A binder at this site faced a mixed surface: short β-strands and loops where small and aliphatic side chains lay among arginine, lysine and histidine. It had to cover nonpolar atoms while accommodating the charges beside them. The target was a FimD/PapC C-terminal domain-containing protein from Chromobacterium, and the binder a 126-residue nanobody.

Target sequence: MVPRRGAVVKAVFKARSGRRVQFSLRHRDGSAVPFGASVEDAAGRPLGIADPQGRTLLLLTQPQGLLAVKWSDGGCTARYKLPPAKPGRHYQRQTLACH

Starting nanobody: QVQLVESGGGLVQAGGSLRLSCAASGNLGSLGEMGWYRQTPGSQRELVATIVVRRNRFAGNTNYVDSVKGRFTISGDNAKNTVYLQMSSLKPEDTAVYYCNLYAYDPRLDEVEDYWGQGTQVTVSS

Co-folded model of the target and the binder:
């Protein structure tokens, strides 16, 4: 239903919905991405930073996508796909290959 | 919408070579992966090889399934928006339908899009 021009303009409050996911970001050889690596979505928006074990806790608004992971002299790309959301589950954990 | 056009499949003897091509009919995207998957009857589609796409160009970062390392090489031609899979030392176990895939961010939609080709048959006879 499309509002008519000149009709009452409604203020729409949208809570930003998302899912909290902890990713363990690993190179193909199993080693962690560097501590402090920045993690961005496919648009370049900042999402988080990798800890010393290559883990990052992100708030994701898309059920699948790409991450750009960057550090001082390199970077890698990781593909993700979240399982269907379940009621009452607040966090998910996944290991991602970053290459 | 991006369309993927595959070519280069066929029948080849064990130990032989083939080169698969996949041309994309549009922009590759600002960030993505392009490459090849394969499938035999009764099995799930399996990754073969991918190459990273950045800023509408092939970035050179590649990934291979272990069973093809040293035998297959993925490469991209930025001028043609085309990815190639050079397959050498082919084995009967490589017989499958090979599918081109592009998985890439579209900024107009603010979404990652998943595109597949129709598939090309590769048959390796003993």

Numbering runs sequentially along each chain, without an antibody scheme. Every structure and outcome was computed, with effects drawn from comparisons of predicted interfaces, and nothing was measured.

## Step 1: positions 52 and 103

Consider V52→M in CDR2 with Y103→N in CDR3. Predicted affinity fell far below the running best's, and no reliable complex emerged. V52 had rested on target T77, while Y103 covered target L66 and R79 and hydrogen-bonded to the G65 backbone. Asparagine probably could not replace that broad ring, though the longer methionine may also have fitted poorly.

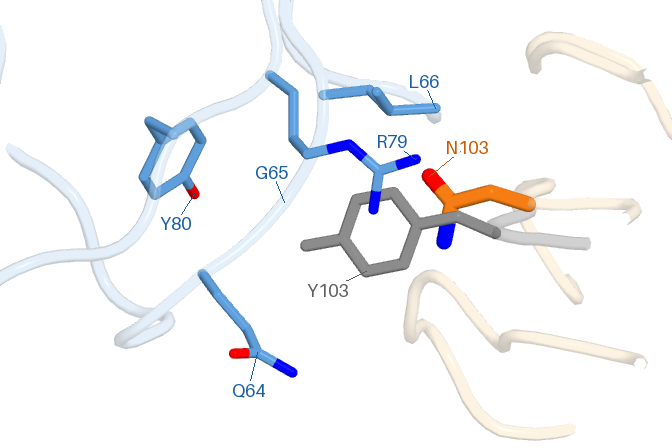
Y103→N near target G65, L66 and R79, with the old side chain gray, the new one orange and target residues blue. Throughout, dashed lines are the polar contacts of just the one model drawn; the discussion ignores those that don't recur across predictions.

## Step 2: positions 111 and 114

The predicted binding outcome for E111→Q with D114→E, both in CDR3, was a gain, and the pair was carried forward. Position 111 only grazed target Q62 before and after. D114 had hardly reached target R79, whereas E114 formed salt bridges with R79 and K81, plausibly thanks to its extra methylene. Binder V112 also gained a backbone hydrogen bond to target Q64.

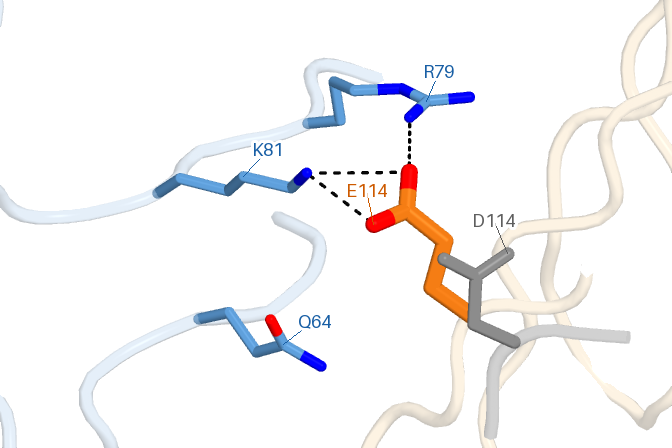
D114→E beside target Q64, R79 and K81.

## Step 3: positions 105 and 110

For the CDR3 variant Y105→W with D110→V, expected binding was much weaker than the running best's. Y105 had lain against target A42 and A43, and D110 had paired with target R45 and made a backbone hydrogen bond to Q62. The variant could not be placed with confidence. Valine cannot form a salt bridge, and tryptophan may have crowded the alanines.

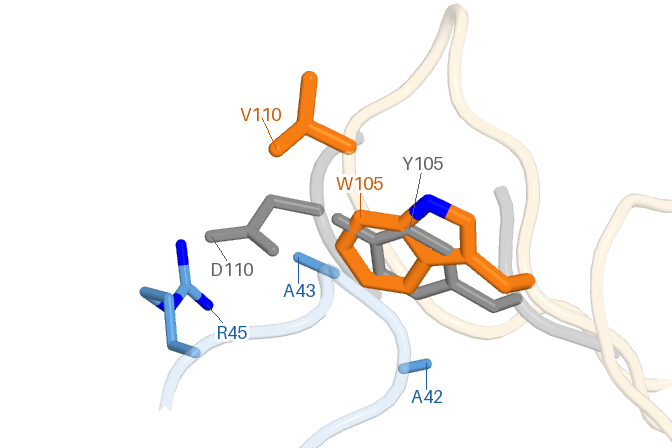
Y105→W and D110→V near target A42, A43 and R45.

## Step 4: positions 32 and 104

With G32→Q in CDR1 and A104→L in CDR3, predicted affinity dropped sharply and the binding mode became uncertain. Both original residues only brushed target L66, so lost contacts explain little. Their small size may have let the neighboring binder residues L31 and Y103 seat properly.

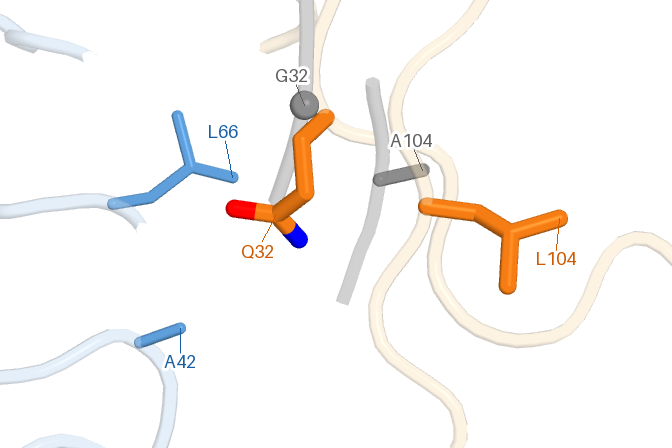
G32→Q and A104→L near target A42 and L66, with the variant laid onto the earlier design's pose.

## Step 5: positions 52 and 54

The modelled outcome for V52→A with R54→A in CDR2 was a loss. V52 had touched target T77 and H99, and R54 had hydrogen-bonded to T77. Neither alanine kept a stable contact, and binder L31 also slipped off T77. The shortened side chains apparently left this strand poorly covered.

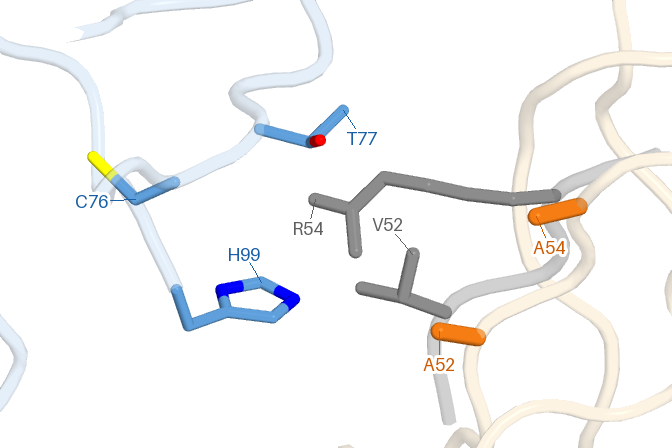
V52→A and R54→A beside target C76, T77 and H99.

## Step 6: positions 101 and 104

For N101→Y with A104→I in CDR3, predicted binding was far weaker, with no dependable docking. N101 had hydrogen-bonded to target R79, and A104 had skimmed target L66. Both replacements added bulk close to binder Y103, which suggests crowding at one position or both.

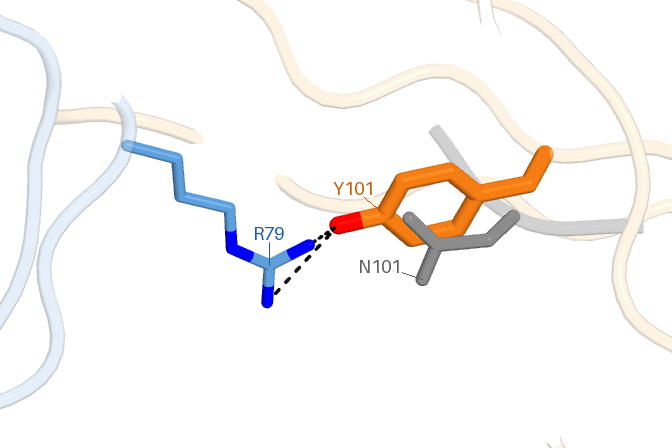
N101→Y next to target R79.

## Step 7: positions 110 and 112

Consider D110→G with V112→L in CDR3. Computed affinity was lowered. Glycine gave up the links to target R45 and Q62. Leucine kept valine's packing on target G65 and L66 and reached A42, but lost the backbone hydrogen bond to Q64. Binder L31, E33 and Y103 also shed contacts, while binder N61 gained one with target H99, suggesting that the fit had shifted.

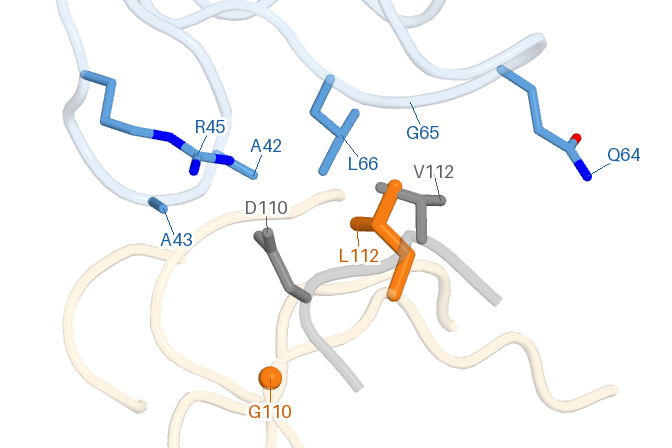
V112→L and D110→G near target A42, R45, G65 and L66.

## Step 8: positions 33 and 103

The predicted outcome for E33→T in CDR1 with Y103→W in CDR3 was a gain, making this the running best. Threonine traded glutamate's salt bridge to target R79 and contacts with H99 for hydrogen bonds to R79. Tryptophan dropped tyrosine's hydrogen bonds to the target's G65 and Y80 backbones but packed across Q64, G65, L66, R79, Y80 and K81.

Its larger ring plausibly suited a surface made of exposed backbone and the hydrocarbon stems of basic residues. The improvement came even though binder E114 lost its bridge to target R79, and binder D110 its bond to target Q62.

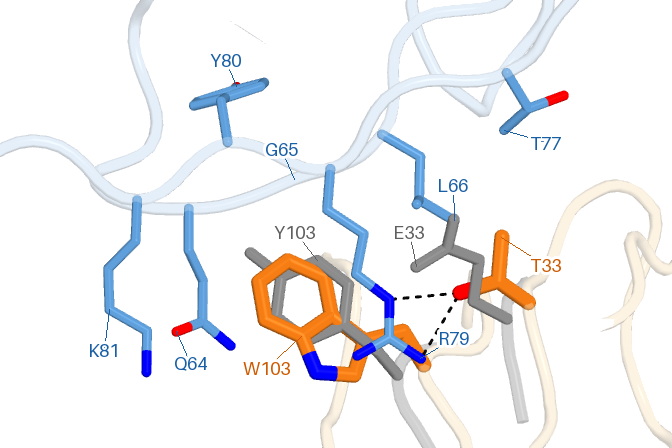
Y103→W and E33→T against target G65, L66, R79, Y80 and K81.

## Step 9: positions 101 and 103

For N101→D with W103→F in CDR3, expected binding was much weaker than the running best's. Aspartate turned a hydrogen bond with target R79 into a salt bridge, and binder E114 regained its own. Phenylalanine, however, no longer reached target Y80 or K81, and binder T33 lost its backbone bond to R79. Extra charge pairing seemingly could not offset these losses.

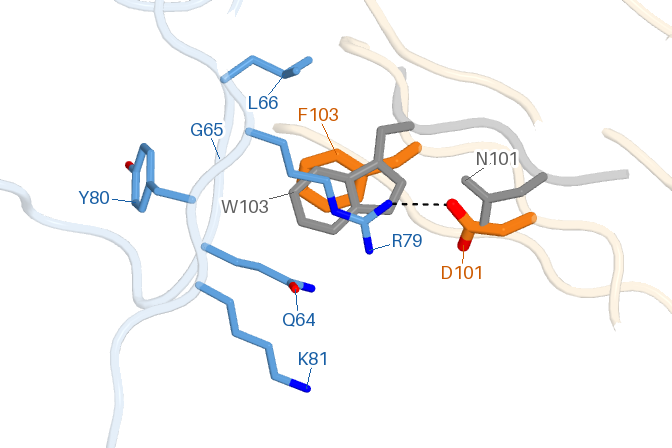
W103→F and N101→D near target L66, R79, Y80 and K81.

## Step 10: positions 33 and 101

With T33→Q in CDR1 and N101→Q in CDR3, predicted affinity fell steeply and no convincing complex was found. Both original residues had hydrogen-bonded to target R79. Glutamine can do the same, so the difficulty may have been fitting two longer side chains around one arginine.

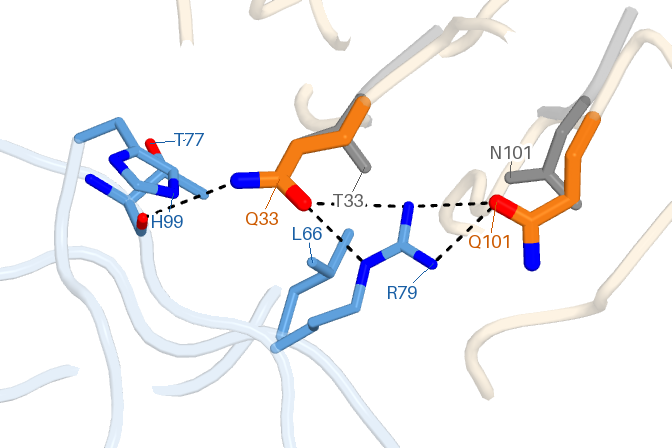
T33→Q and N101→Q near target T77 and R79.

## Step 11: positions 33 and 54

The computed binding outcome for T33→I in CDR1 with R54→K in CDR2 was a gain, and both were kept. Isoleucine replaced threonine's hydrogen bonds with packing on target L66, T77 and R79, and binder N101 also lost its bond to R79. R54 had only grazed target T77, and lysine made no lasting contact. Better nonpolar coverage at 33 is the likelier cause, although it was not tested alone.

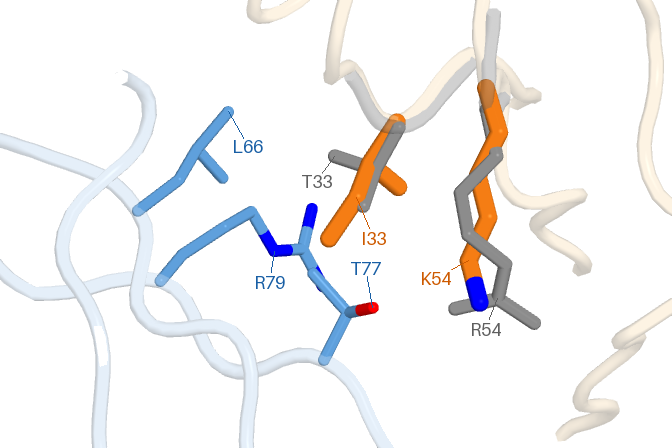
T33→I and R54→K near target L66, T77 and R79.

## Step 12: positions 33 and 112

For I33→R in CDR1 with V112→E in CDR3, modelled binding was far weaker, and the binder's placement was unreliable. Both original side chains had packed on target L66. The substitutions brought charges to that nonpolar patch, and arginine may also have been repelled by target R79.

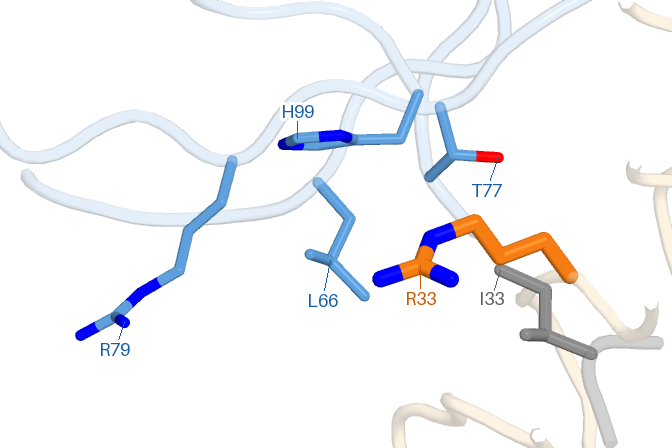
I33→R near target L66, T77 and R79.

## Step 13: positions 31 and 32

Consider L31→E with G32→L in CDR1. Predicted affinity was greatly lowered, with no trustworthy structure. L31 had spanned target A42, L66 and T77, a poor setting for a carboxylate. Leucine at 32 again put bulk where glycine had just brushed L66.

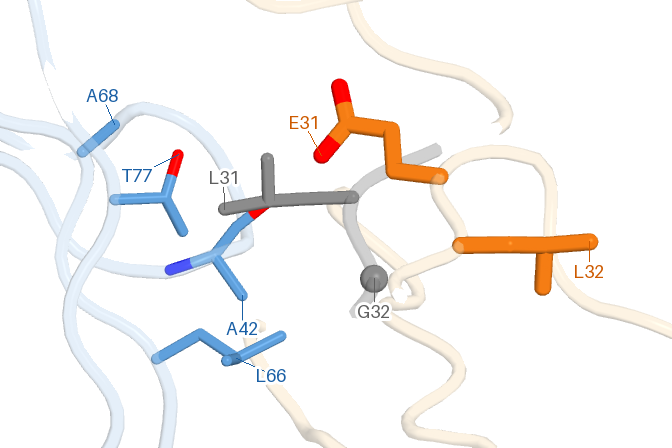
L31→E and G32→L near target A42, L66 and T77, with the variant laid onto the earlier design's pose.

## Step 14: positions 52 and 103

The predicted outcome for V52→A in CDR2 with W103→F in CDR3 was a large loss. Alanine let go of target T77, and phenylalanine retained only target R79 from tryptophan's broad footprint. Binder V112 and E114 lost their links to target Q64 and K81, suggesting that the large ring helped position the rest of CDR3.

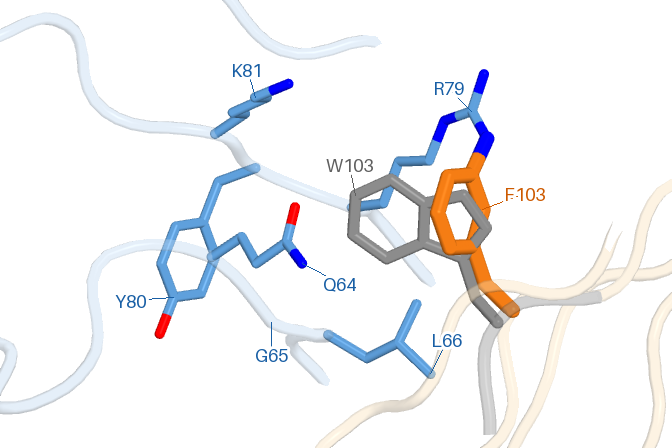
W103→F against target Q64, G65, L66, R79, Y80 and K81.

## Step 15: positions 33 and 110

For I33→E in CDR1 with D110→G in CDR3, expected binding was much weaker. Glutamate exchanged isoleucine's packing for a salt bridge to target R79, while glycine abandoned target R45. Framework residues Y64 and D66 also lost their hold on target R28, though binder T62 gained a backbone bond there. The new polar contacts apparently did not compensate.

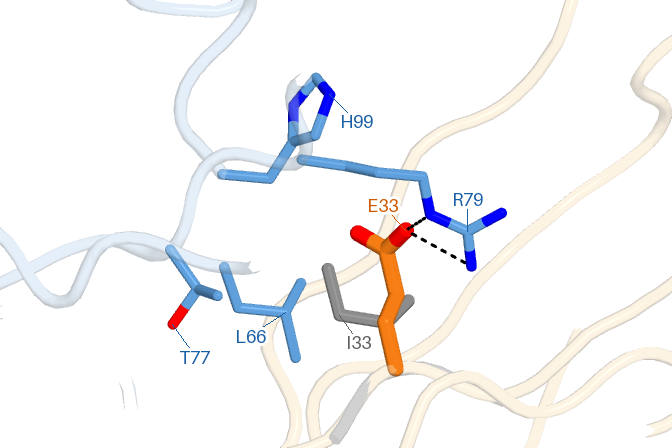
I33→E beside target L66, T77 and R79.

## Step 16: positions 105 and 110

With Y105→E and D110→T in CDR3, computed affinity dropped sharply and the binding geometry was unresolved. Glutamate was probably a poor substitute for a ring lying on target A42 and A43, and threonine lacked the charge that had paired with target R45.

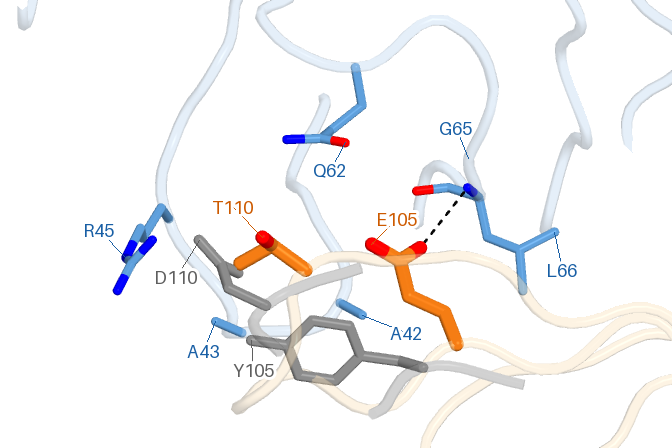
Y105→E and D110→T near target A42, A43 and R45.

## Step 17: positions 31 and 52

The modelled outcome for L31→V in CDR1 with V52→I in CDR2 was a large loss. Valine kept target A42 but fell short of L66 and T77. Isoleucine, despite its extra carbon, made only glancing contact with T77, and binder W103 came off target Q64. Shape appeared to matter as much as hydrophobicity.

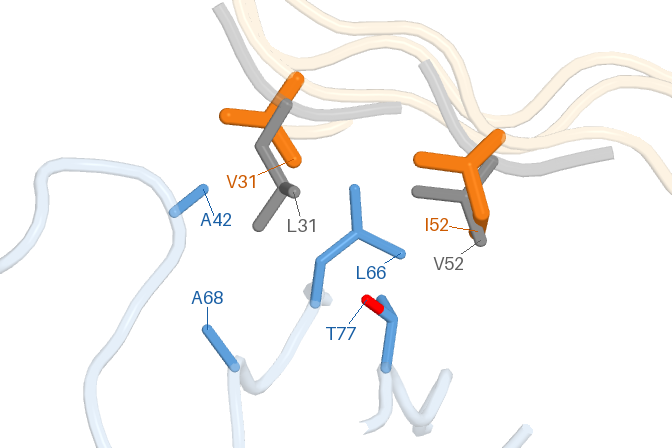
L31→V and V52→I near target A42, L66 and T77.

## Step 18: positions 33 and 103

For I33→E in CDR1 with W103→Y in CDR3, which restored both starting residues, predicted binding was far weaker than the running best's. Glutamate bridged to target R79, as did binder E114, and tyrosine recovered its hydrogen bonds to the target's G65 and Y80 backbones. These apparently counted for less than isoleucine's packing and tryptophan's wider coverage together.

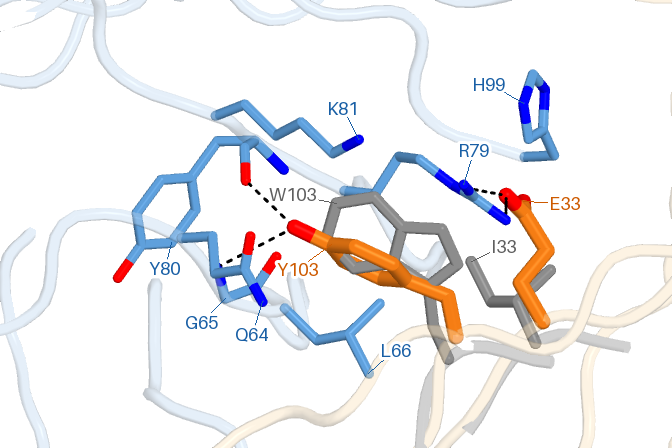
W103→Y and I33→E near target G65, L66, R79, Y80 and K81.

## What this target wants

The best design came from step 11 and carried E33→I, R54→K, Y103→W, E111→Q and D114→E. Its interface was modelled with confidence, and it was predicted to bind far better than the starting nanobody.

Final nanobody: QVQLVESGGGLVQAGGSLRLSCAASGNLGSLGIMGWYRQTPGSQRELVATIVVKRNRFAGNTNYVDSVKGRFTISGDNAKNTVYLQMSSLKPEDTAVYYCNLWAYDPRLDQVEEYWGQGTQVTVSS

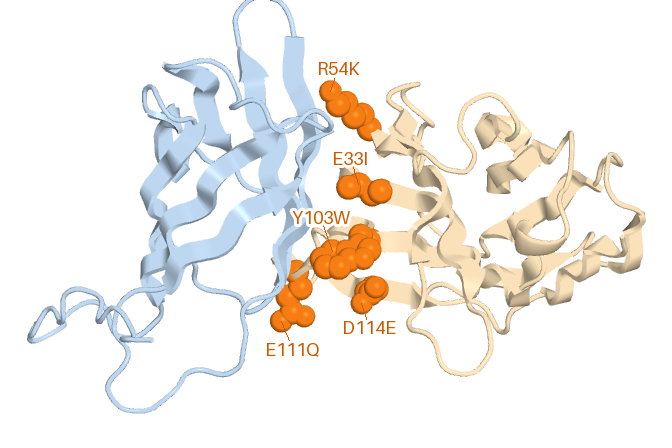
The final complex, with the target pale blue, the binder pale orange and side chains that differ from the start shown as orange spheres.

Substitutions always came in pairs, so preferences at single positions are inferences. The predictions favored a closely fitted nonpolar center over target L66, T77 and the stem of R79: binder L31, I33, V52 and V112, with a broad tryptophan at 103. Binder Y105 extended this cover to target A42 and A43.

Around that center, they favored acidic side chains reaching basic ones, with binder D110 on target R45 and E114 on target K81. The framework contributed too, through Y37 on target R79, N61 and N63 on target H99, and N63, Y64 and D66 on target R28, though these positions were never varied.

The predictions argued against charge at binder positions 31, 33, 105 and 112, bulk at 32, 101 and 104, a smaller side chain at 103, and removal of the acid at 110. Above all, they disfavored trading central packing for another salt bridge to target R79.